# Mutations in an antibody Fv modelled against IspD

The starting design was a 227-residue antibody Fv that found no well-defined position on its target, 2-C-methyl-D-erythritol 4-phosphate cytidylyltransferase (IspD) from *Wigglesworthia glossinidia brevipalpis*.

Target sequence: MINHPEIIVIFPAAGIGKRMGYKYPKQYIKIKNKTILEHSISLFIDKIYVKKILIAINKKDYWFNKLSILKNKKINIVIGGKSRTESVISALKFVSKVDWVLVHDAVRPCLHKNDLNKLLKVINISPFGAILAAPIYDTVKKSYGNFISHTIKRNKLWRALTPQLFNLKILINCLKIITSKGEIITDESSALEKCGYKLNLVHGRSDNIKITYPEDLNFANFFINNIKE

Starting design: VH: QVQLVQSGAEVKKPGSSVKVSCKASGGTFSNYAMHWVRQAPGQGLEWIGYIIPLFGIAVYNQKFKDKATITADESTNTAYMELSSLRSEDTAVYYCARQSYRGTKWLFDYWGQGTLVTVSS VL: DIQMTQSPSTLSASVGDRVTITCSASSSISNMHWYQQKPGKAPKLLIYAASSLESGVPARFSGSGSGTEFTLTISSLQPDDFATYYCQQHNSAPYTFGQGTKVEVK

Here is the predicted structure of the unmutated complex.
């Protein structure tokens, strides 16, 4: 019995957050005296299997240098790109000597330890990876302009969450293929899907929210109180 | 605060086996390496191996590879070490110790109280 | 394997004395620690990363050194400090300890 898995975690954090009404990146908004970004990172810092944390920031980011979390040597910065995909690719250039990567949203501060653990156990059963996901509660409608086109059957539909776990070499290759074809993706798991890889679906908590609108700050403030166990 | 509580002292005959337990409370179990260290009477400390309970993979000092089997049960937050084919020289206090990260360095921050295993004919 | 060698094996000292314990590694290391052990008790972390004092450890304890040579110093020995001290490398498996230094009453 030789080695445990070692993992590098990537946070794409180069966005500007227009929908929050601020002129600065929303990941730096504070909840309970920590930025949203710091909350999103905090679960990974003291994990023995986390070798490094790569944060892809905007080249004009004036706020990151003020964070105390930077003093932790696991934290490394890369300059991200104009898109989420470009930011992840930029970070992947600095990833070596691991078989597995996690990609986690910089604005998901409410991740529970048990969800992370469930996701990571997929390393024992899959050569490819997995995502956290939650069931869709509401009826889903497809639109045509401002009109309803039709209802999409929500049975077997899931909201994709993060973290998402990937085999490093497969992720790099799939992102290379997707970008060479000019295809647009919204998450990294879709790149593996388009390359024909079967990813595991891991049932995660619905309170693992992505902070997108101002009202999400109130939900995150409440949910962060409940993370402790 | 993390607390590690080990099973009680054991007296064993040569050739038998023993399984020592280490129950963790007050903190995260699955994500931290649990190490085993022995101390023979009047002797120093000797590293045996570890397990990361989340992954269920044990790593051994080559000296103990055929002597010790390290396992973990996440449902009870308990690590185990089984010693087989006991000999009198296996008489020692056996400690569990949790590996933690401080700044940029790994270390043992919490130790169990120790389990004396006595092997006598 | 990285061997850790402590000196001295036993040290007789009086309350108030300055005590120095040395530890040599067989190859250069960057991750080493000092532990205190009292009879019948588990080891207790004193100093990590060669020179950083663990929380709750008295300021009379200090550590120094790098590479292959390391030193633990007790500036003014107190009654509570009579114990055995171990250096330990956590640089690579197998993780190894020095043979120990027993500090005893003169």
């Amino acid at each position: 019995m030789i080695n445990h898995p070692e993992i590098i975690v990537i946070f794409p954090a180069a966005g500007i957050g227009k929908r929050m009404g601020y002129k600065y990146p929303k990941q730096y908004i504070k909840i309970k005296n920590k930025t949203i970004l710091e909350h999103s990172i905090s679960l990974f810092i003291d994990k023995i299997y986390v070798k490094k944390i790569l944060i892809a920031i905007n080249k004009k980011d004036y706020w990151f240098n003020k964070l105390s979390i930077l003093k932790n040597k696991k934290i490394n910065i890369v300059i991200g790109g104009k898109s989420r995909t470009e930011s992840v690719i930029s970070a992947l250039k600095f990833v070596s000597k691991v078989d597995w990567v996690l990609v986690h949203d910089a604005v998901r501060p409410c991740l529970h330890k048990n969800d992370l653990n469930k996701l990571l156990k997929v390393i024992n059963i899959s050569p490819f990876g997995a995502i956290l996901a939650a069931p869709i509660y509401d009826t889903v409608k497809k639109s045509y302009g401002n009109f309803i086109s039709h209802t999409i059957k929500r049975n077997k539909l899931w909201r994709a969450l993060t973290p998402q776990l990937f085999n490093l070499k497969i992720l790099i290759n799939c992102l290379k293929i997707i970008t060479s074809k000019g295809e647009i993706i919204t998450d990294e798991s879709s790149a593996l899907e388009k390359c024909g890889y079967k990813l595991n679906l891991v049932h995660g908590r619905s309170d693992n929210i992505k902070i997108t609108y101002p009202e999400d700050l109130n939900f995150a403030n409440f949910f962060i109180n409940n993370i402790k166990e | 605060q993390v607390q590690l509580v080990q099973s009680g002292a054991e007296v064993k005959k040569p050739g038998s086996s023993v399984k020592v337990s280490c129950k963790a409370s007050g903190g995260t179990f699955s994500n931290y390496a649990m190490h085993w260290v022995r101390q023979a009477p009047g002797q120093g400390l000797e590293w045996i191996g570890y397990i990361i309970p989340l992954f269920g993979i044990a790593v051994y000092n080559q000296k103990f590879k055929d002597k010790a089997t390290i396992t973990a049960d996440e449902s009870t937050n308990t690590a185990y070490m089984e010693l087989s084919s006991l000999r009198s020289e296996d008489t020692a206090v056996y400690y569990c110790a949790r590996q933690s990260y401080r700044g940029t360095k790994w270390l043992f921050d919490y130790w169990g109280q120790g389990t004396l295993v006595t092997v006598s004919s | 394997d990285i061997q850790m060698t402590q000196s001295p094996s036993t040290l007789s000292a009086s309350v108030g004395d300055r005590v120095t314990i040395t530890c040599s590694a067989s190859s250069s290391i960057s991750n080493m620690h000092w532990y205190q052990q009292k009879p019948g008790k588990a080891p207790k972390l004193l100093i990590y990363a060669a020179s950083s004092l663990e929380s709750g450890v008295p300021a009379r304890f200090s550590g120094s050194g790098s590479g292959t040579e390391f030193t633990l110093t007790i500036s003014s020995l107190q009654p509570d400090d009579f114990a055995t001290y171990y250096c330990q490398q956590h640089n690579s498996a197998p993780y190894t300890f020095g043979q120990g230094t027993k500090v005893e009453v003169k």

All structures and effects on binding were computational judgements of a predicted interface, not measurements. Binder residues are labelled VH or VL and numbered sequentially along each chain, not by an antibody scheme. Each variant was made from the running best and compared with it.

## Variant 1: VH p.Asn31Tyr

VH p.Asn31Tyr was predicted to impair binding, though with some doubt. It replaced a small amide in CDR-H1 with a large aromatic ring. Neither design had a reliable pose, so contacts could not explain the result, and the starting design remained the running best.

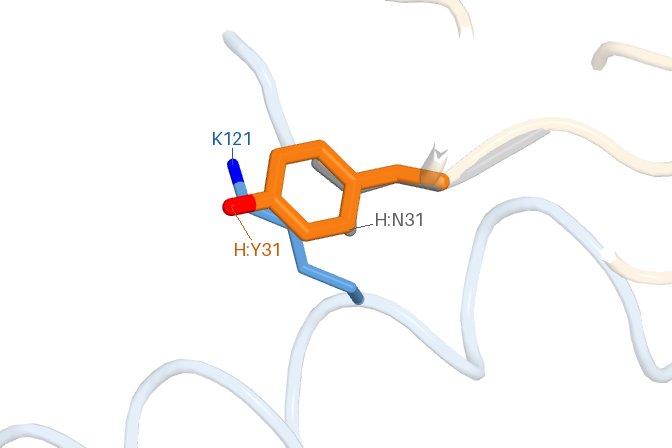
VH p.Asn31Tyr and target Lys121, with the previous binder laid onto the new pose; close-ups show the old side chain in gray, the new in orange and target residues in blue. Here and below, any dashes link polar atoms that lie close in one sampled model; the discussion ignores those that don't recur across predictions.

## Variant 2: VH p.Leu54Thr/p.Gly103Asn

With VH p.Leu54Thr/p.Gly103Asn, predicted binding was probably reduced. A hydrophobic residue in CDR-H2 became smaller and more polar, while a flexible glycine in CDR-H3 gained a side chain. The placement of the Fv stayed uncertain, leaving no contacts to interpret. Neither mutation was kept.

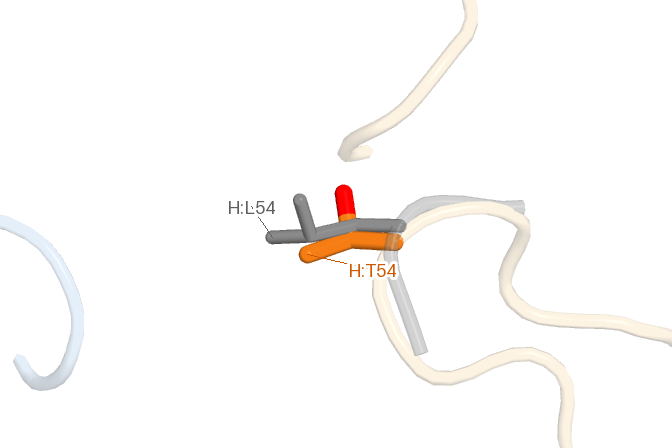
VH p.Leu54Thr, with the previous binder laid onto the new pose and no target residue near enough to draw.

## Variant 3: VH p.Asn31Asp/VL p.Ala93Tyr

VH p.Asn31Asp/VL p.Ala93Tyr was predicted to strengthen binding greatly. The Fv now took up a well-defined pose, in which VH Asp31 of CDR-H1 lay against target Lys47 and formed a salt bridge with it. In CDR-L3, VL Tyr93 rested on target Ile2.

Aspartate is about the size of asparagine but carries a charge that complements lysine, and tyrosine offers an isoleucine far more surface than alanine does. Either or both could have helped, and both were carried forward.

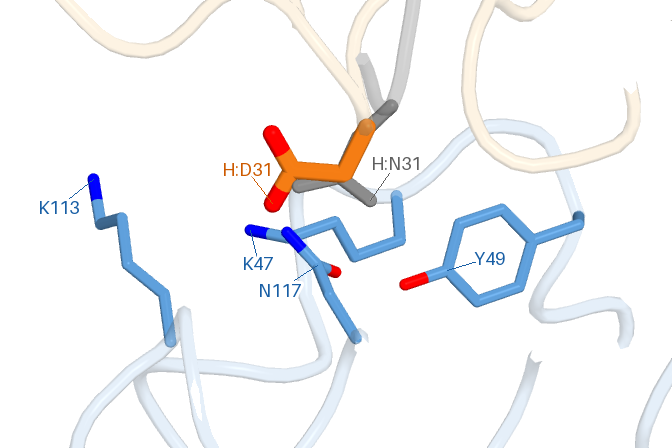
VH p.Asn31Asp with target Lys47, Tyr49, Lys113 and Asn117.

## Variant 4: VH p.Trp106Phe

VH p.Trp106Phe left predicted binding essentially unchanged. The CDR-H3 tryptophan had packed against target Asp46, Lys47 and Ile48; phenylalanine kept these neighbours and added target Lys74. Elsewhere, VH Val59 met target His4, while VH Thr28 and Ala33 lost their packing against target Lys113 and Ile48, respectively. A smaller ring apparently served about as well, but the mutation was not adopted.

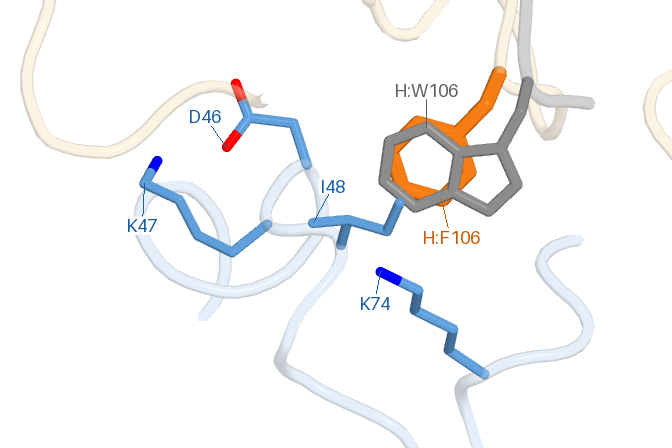
VH p.Trp106Phe with target Asp46, Lys47, Ile48 and Lys74.

## Variant 5: VH p.Trp106Tyr

VH p.Trp106Tyr was expected to enhance affinity by a large margin. Where tryptophan had offered only packing, tyrosine lay against target Asp46, Ile48 and Lys74 and also hydrogen-bonded to target Lys74 and the backbone of Lys47 and Ile48. VH Ala33 and Tyr50 lost contact with target Ile48.

Tyrosine differs from the phenylalanine of the previous variant only by a hydroxyl, which can both donate and accept hydrogen bonds. That group was therefore the likely source of the gain. This variant became the running best.

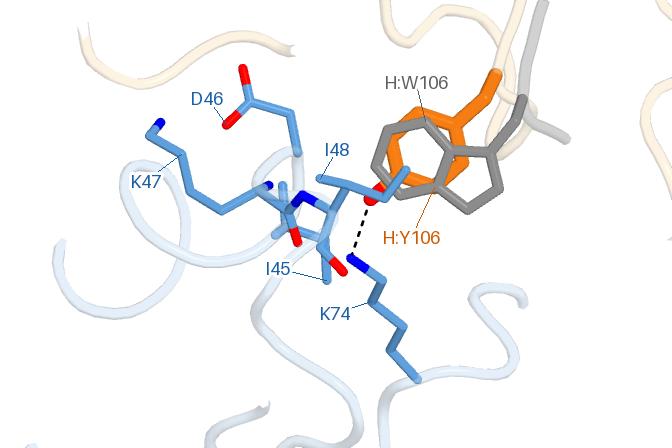
VH p.Trp106Tyr with target Ile45, Asp46, Lys47, Ile48 and Lys74.

## Variant 6: VH p.Asp31Lys/p.Tyr32Gln

Predicted binding was sharply reduced by VH p.Asp31Lys/p.Tyr32Gln. In CDR-H1, VH Asp31 had paired with target Lys47, and VH Tyr32 had hydrogen-bonded to target Asp46 and Lys113. Afterwards the Fv could not be placed reliably. Repulsion between lysines was a plausible cause, as was the loss of the ring lying against target Asp46, but the two could not be separated. The pair was discarded.

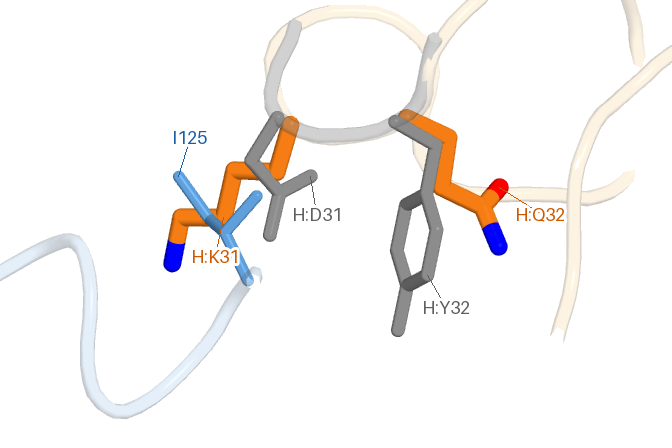
VH p.Asp31Lys/p.Tyr32Gln and target Ile125, with the previous binder laid onto the new pose.

## Variant 7: VH p.Tyr50Phe

VH p.Tyr50Phe was predicted to weaken binding substantially. The CDR-H2 ring still touched target His4, but without a hydroxyl it could not hydrogen-bond to it. VH Tyr32 also lost its hydrogen bond to target Lys113, and VH Ile57 and Tyr101 came away from target His4 and Ile45, respectively. The bond to the histidine may thus have helped align the wider interface. VH Tyr50 was retained.

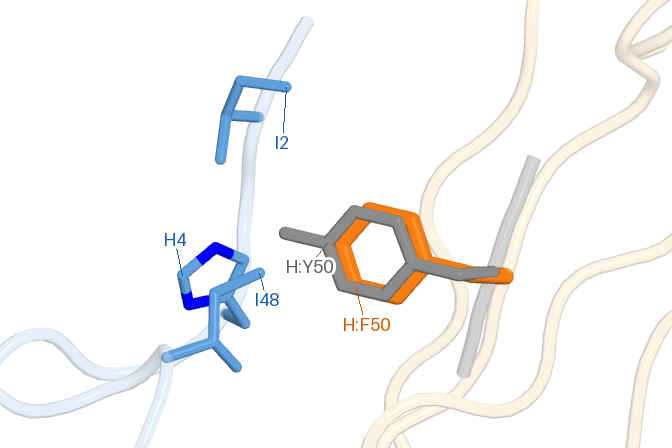
VH p.Tyr50Phe with target Ile2, His4 and Ile48.

## Variant 8: VH p.Thr28Tyr/p.Thr104Ala

Expected affinity was about the same with VH p.Thr28Tyr/p.Thr104Ala. In CDR-H1, tyrosine kept threonine's packing against target Lys113 but not its hydrogen bond. In CDR-H3, alanine only grazed target Asn72, on which threonine had rested. Among other shifts, VH Tyr50 regained target Ile48, and VH Lys105 no longer sat near the like charge of target Lys73. Gains and losses may have cancelled, and the running best stood.

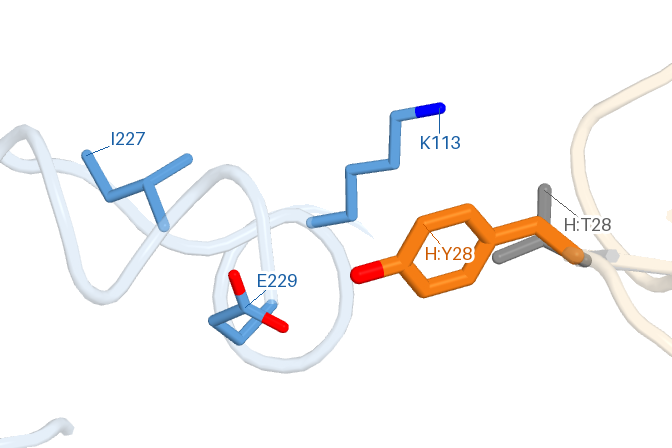
VH p.Thr28Tyr with target Lys113, Ile227 and Glu229.

## Variant 9: VH p.Asp31Ser

VH p.Asp31Ser was expected to reduce affinity markedly. Serine still touched target Lys47 but, being neutral, formed no salt bridge. Nearby, VH Thr28 lost its packing against target Lys113 and VH Tyr32 its hydrogen bond to that residue. New contacts, such as one from VH Tyr106 to the backbone of target Asp46, evidently did not compensate.

This single mutation isolated VH Asp31 and suggested that its charge mattered more than contact alone. The aspartate stayed.

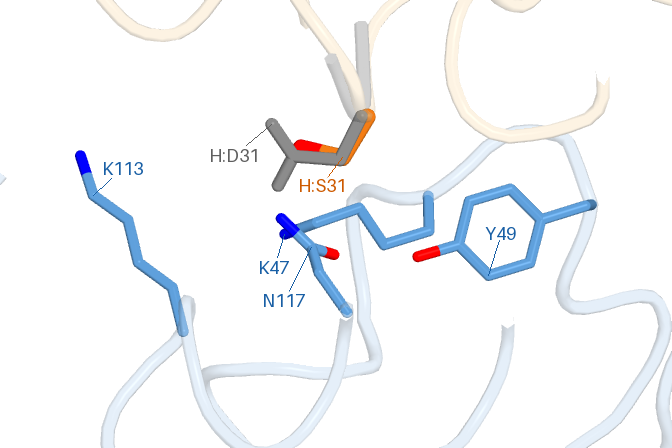
VH p.Asp31Ser with target Lys47, Tyr49, Lys113 and Asn117.

## Variant 10: VH p.Gln99Ala

VH p.Gln99Ala was predicted to impair binding severely. The glutamine had only brushed target Ile48, yet with alanine the pose became uncertain. Direct contacts did not explain so large an effect, although the side chain may have supported the shape of CDR-H3. The mutation was dropped.

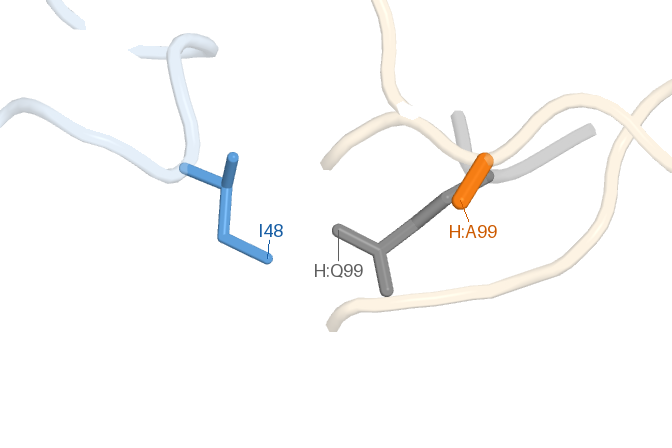
VH p.Gln99Ala with target Ile48.

## Variant 11: VH p.Thr104Ser/p.Lys105Glu

Predicted binding was improved by VH p.Thr104Ser/p.Lys105Glu. VH Lys105 had held a positive charge near target Lys73, whereas glutamate formed a salt bridge with it. At VH position 104, threonine had leaned on target Asn72; serine instead lay against target Lys73 and hydrogen-bonded to its backbone. VH Tyr101 gained packing against target Asn72 and Lys74, and VH Tyr50 against target Ile48, though VH Tyr106 lost its bond to that isoleucine's backbone.

Turning repulsion into attraction was a plausible explanation, but the serine could also have contributed. Both CDR-H3 mutations entered the running best.

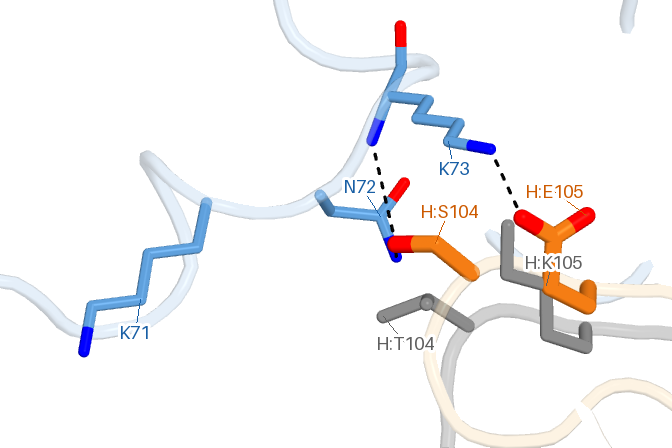
VH p.Thr104Ser/p.Lys105Glu with target Lys71, Asn72 and Lys73.

## Variant 12: VH p.Leu54Tyr/p.Val59Thr

For VH p.Leu54Tyr/p.Val59Thr, a large reduction in affinity was expected. In CDR-H2, VH Leu54 had nestled among target Tyr49, Asn117, Leu120 and Lys121, while VH Val59 had scarcely reached target Ile2, Asn3 and His4. The variant had no dependable pose. Tyrosine may have been too bulky for the leucine's niche, but an effect of the threonine could not be excluded. Neither was kept.

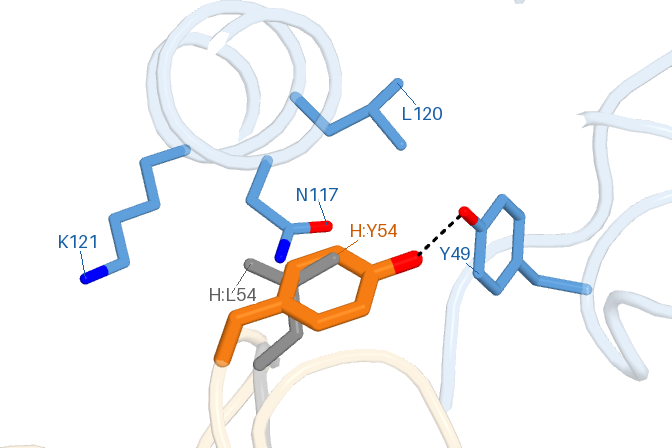
VH p.Leu54Tyr with target Tyr49, Asn117, Leu120 and Lys121.

## Variant 13: VH p.Phe55Met/VL p.Tyr93Trp

VH p.Phe55Met/VL p.Tyr93Trp was predicted to weaken binding greatly. VH Phe55 of CDR-H2 had covered target Pro5, Tyr49 and Leu120, whereas methionine touched target Ile7 and Tyr49. VL Trp93 made no stable contact where tyrosine had met target Ile2. CDR-H1 also lost contacts with target Asp46, Lys47 and Lys113, and VH Ile57 and Val59 now met target Pro5, suggesting that the Fv had shifted. Either mutation could have been responsible, and both were discarded.

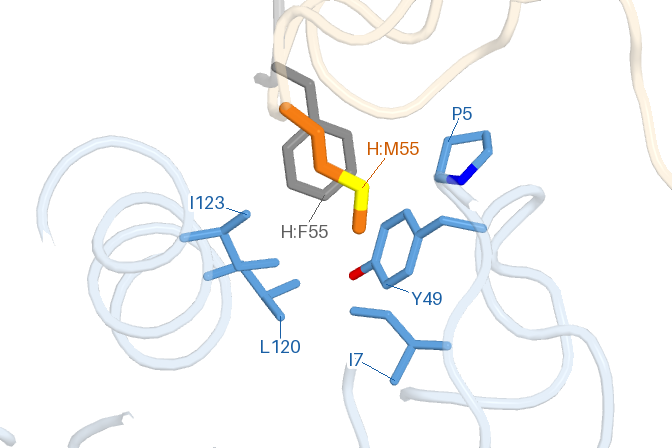
VH p.Phe55Met with target Pro5, Ile7, Tyr49, Leu120 and Ile123.

## Variant 14: VH p.Phe55Tyr/p.Glu105Lys

With VH p.Phe55Tyr/p.Glu105Lys, predicted binding was much reduced, and the pose was no longer well defined. One mutation added a hydroxyl to the ring that had faced the largely nonpolar target Pro5, Tyr49 and Leu120. The other replaced the salt-bridge partner of target Lys73 with a like charge. VH Lys105 had earlier been compatible with a defined pose, so the tyrosine may have contributed, but neither mutation was tested alone. The running best was unchanged.

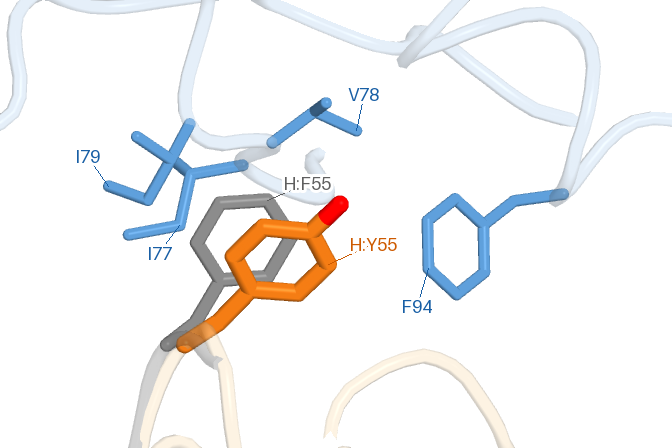
VH p.Phe55Tyr and target Ile77, Val78, Ile79 and Phe94, with the previous binder laid onto the new pose.

## The combined design: VH p.Asn31Asp/p.Thr104Ser/p.Lys105Glu/p.Trp106Tyr/VL p.Ala93Tyr

Variant 11 was the best overall and was predicted to bind far more strongly than the starting design.

Final design: VH: QVQLVQSGAEVKKPGSSVKVSCKASGGTFSDYAMHWVRQAPGQGLEWIGYIIPLFGIAVYNQKFKDKATITADESTNTAYMELSSLRSEDTAVYYCARQSYRGSEYLFDYWGQGTLVTVSS VL: DIQMTQSPSTLSASVGDRVTITCSASSSISNMHWYQQKPGKAPKLLIYAASSLESGVPARFSGSGSGTEFTLTISSLQPDDFATYYCQQHNSYPYTFGQGTKVEVK

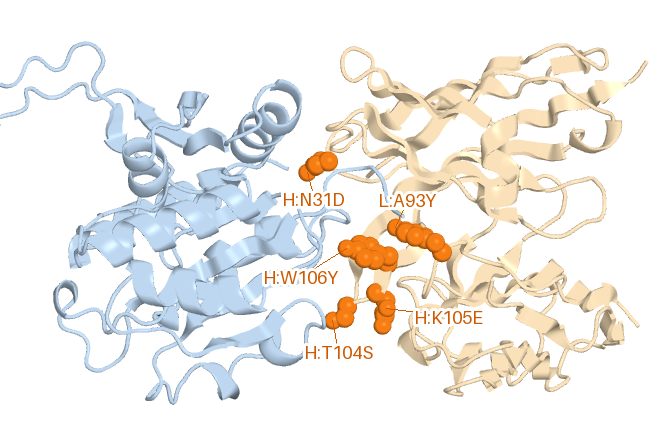
The whole final complex, with the target in pale blue, the binder in pale orange and side chains that differ from the start as orange spheres.

## What the predictions favored against IspD

The predictions favored acidic partners for this lysine-rich surface. VH Asp31, opposite target Lys47, had the clearest support. VH Glu105 paired with target Lys73, whose backbone bonded to VH Ser104, and the unvaried framework residue VH Glu74 paired with target Lys121.

They also favored tyrosine over phenylalanine where the hydroxyl had a partner: VH Tyr50 with target His4, and VH Tyr106 with target Lys74 and the Lys47 backbone. Nonpolar VH Leu54 and Phe55 covered the patch around target Tyr49 and Leu120, and VL Tyr93 covered target Ile2, although these positions were only ever changed in pairs.

On the same evidence, a binder should avoid losing the negative charge at VH 31, removing the hydroxyl at VH 50 or trimming VH Gln99 to alanine. More tentatively, it should avoid lysine at VH 105 and bulkier or more polar side chains at VH 54 and 55.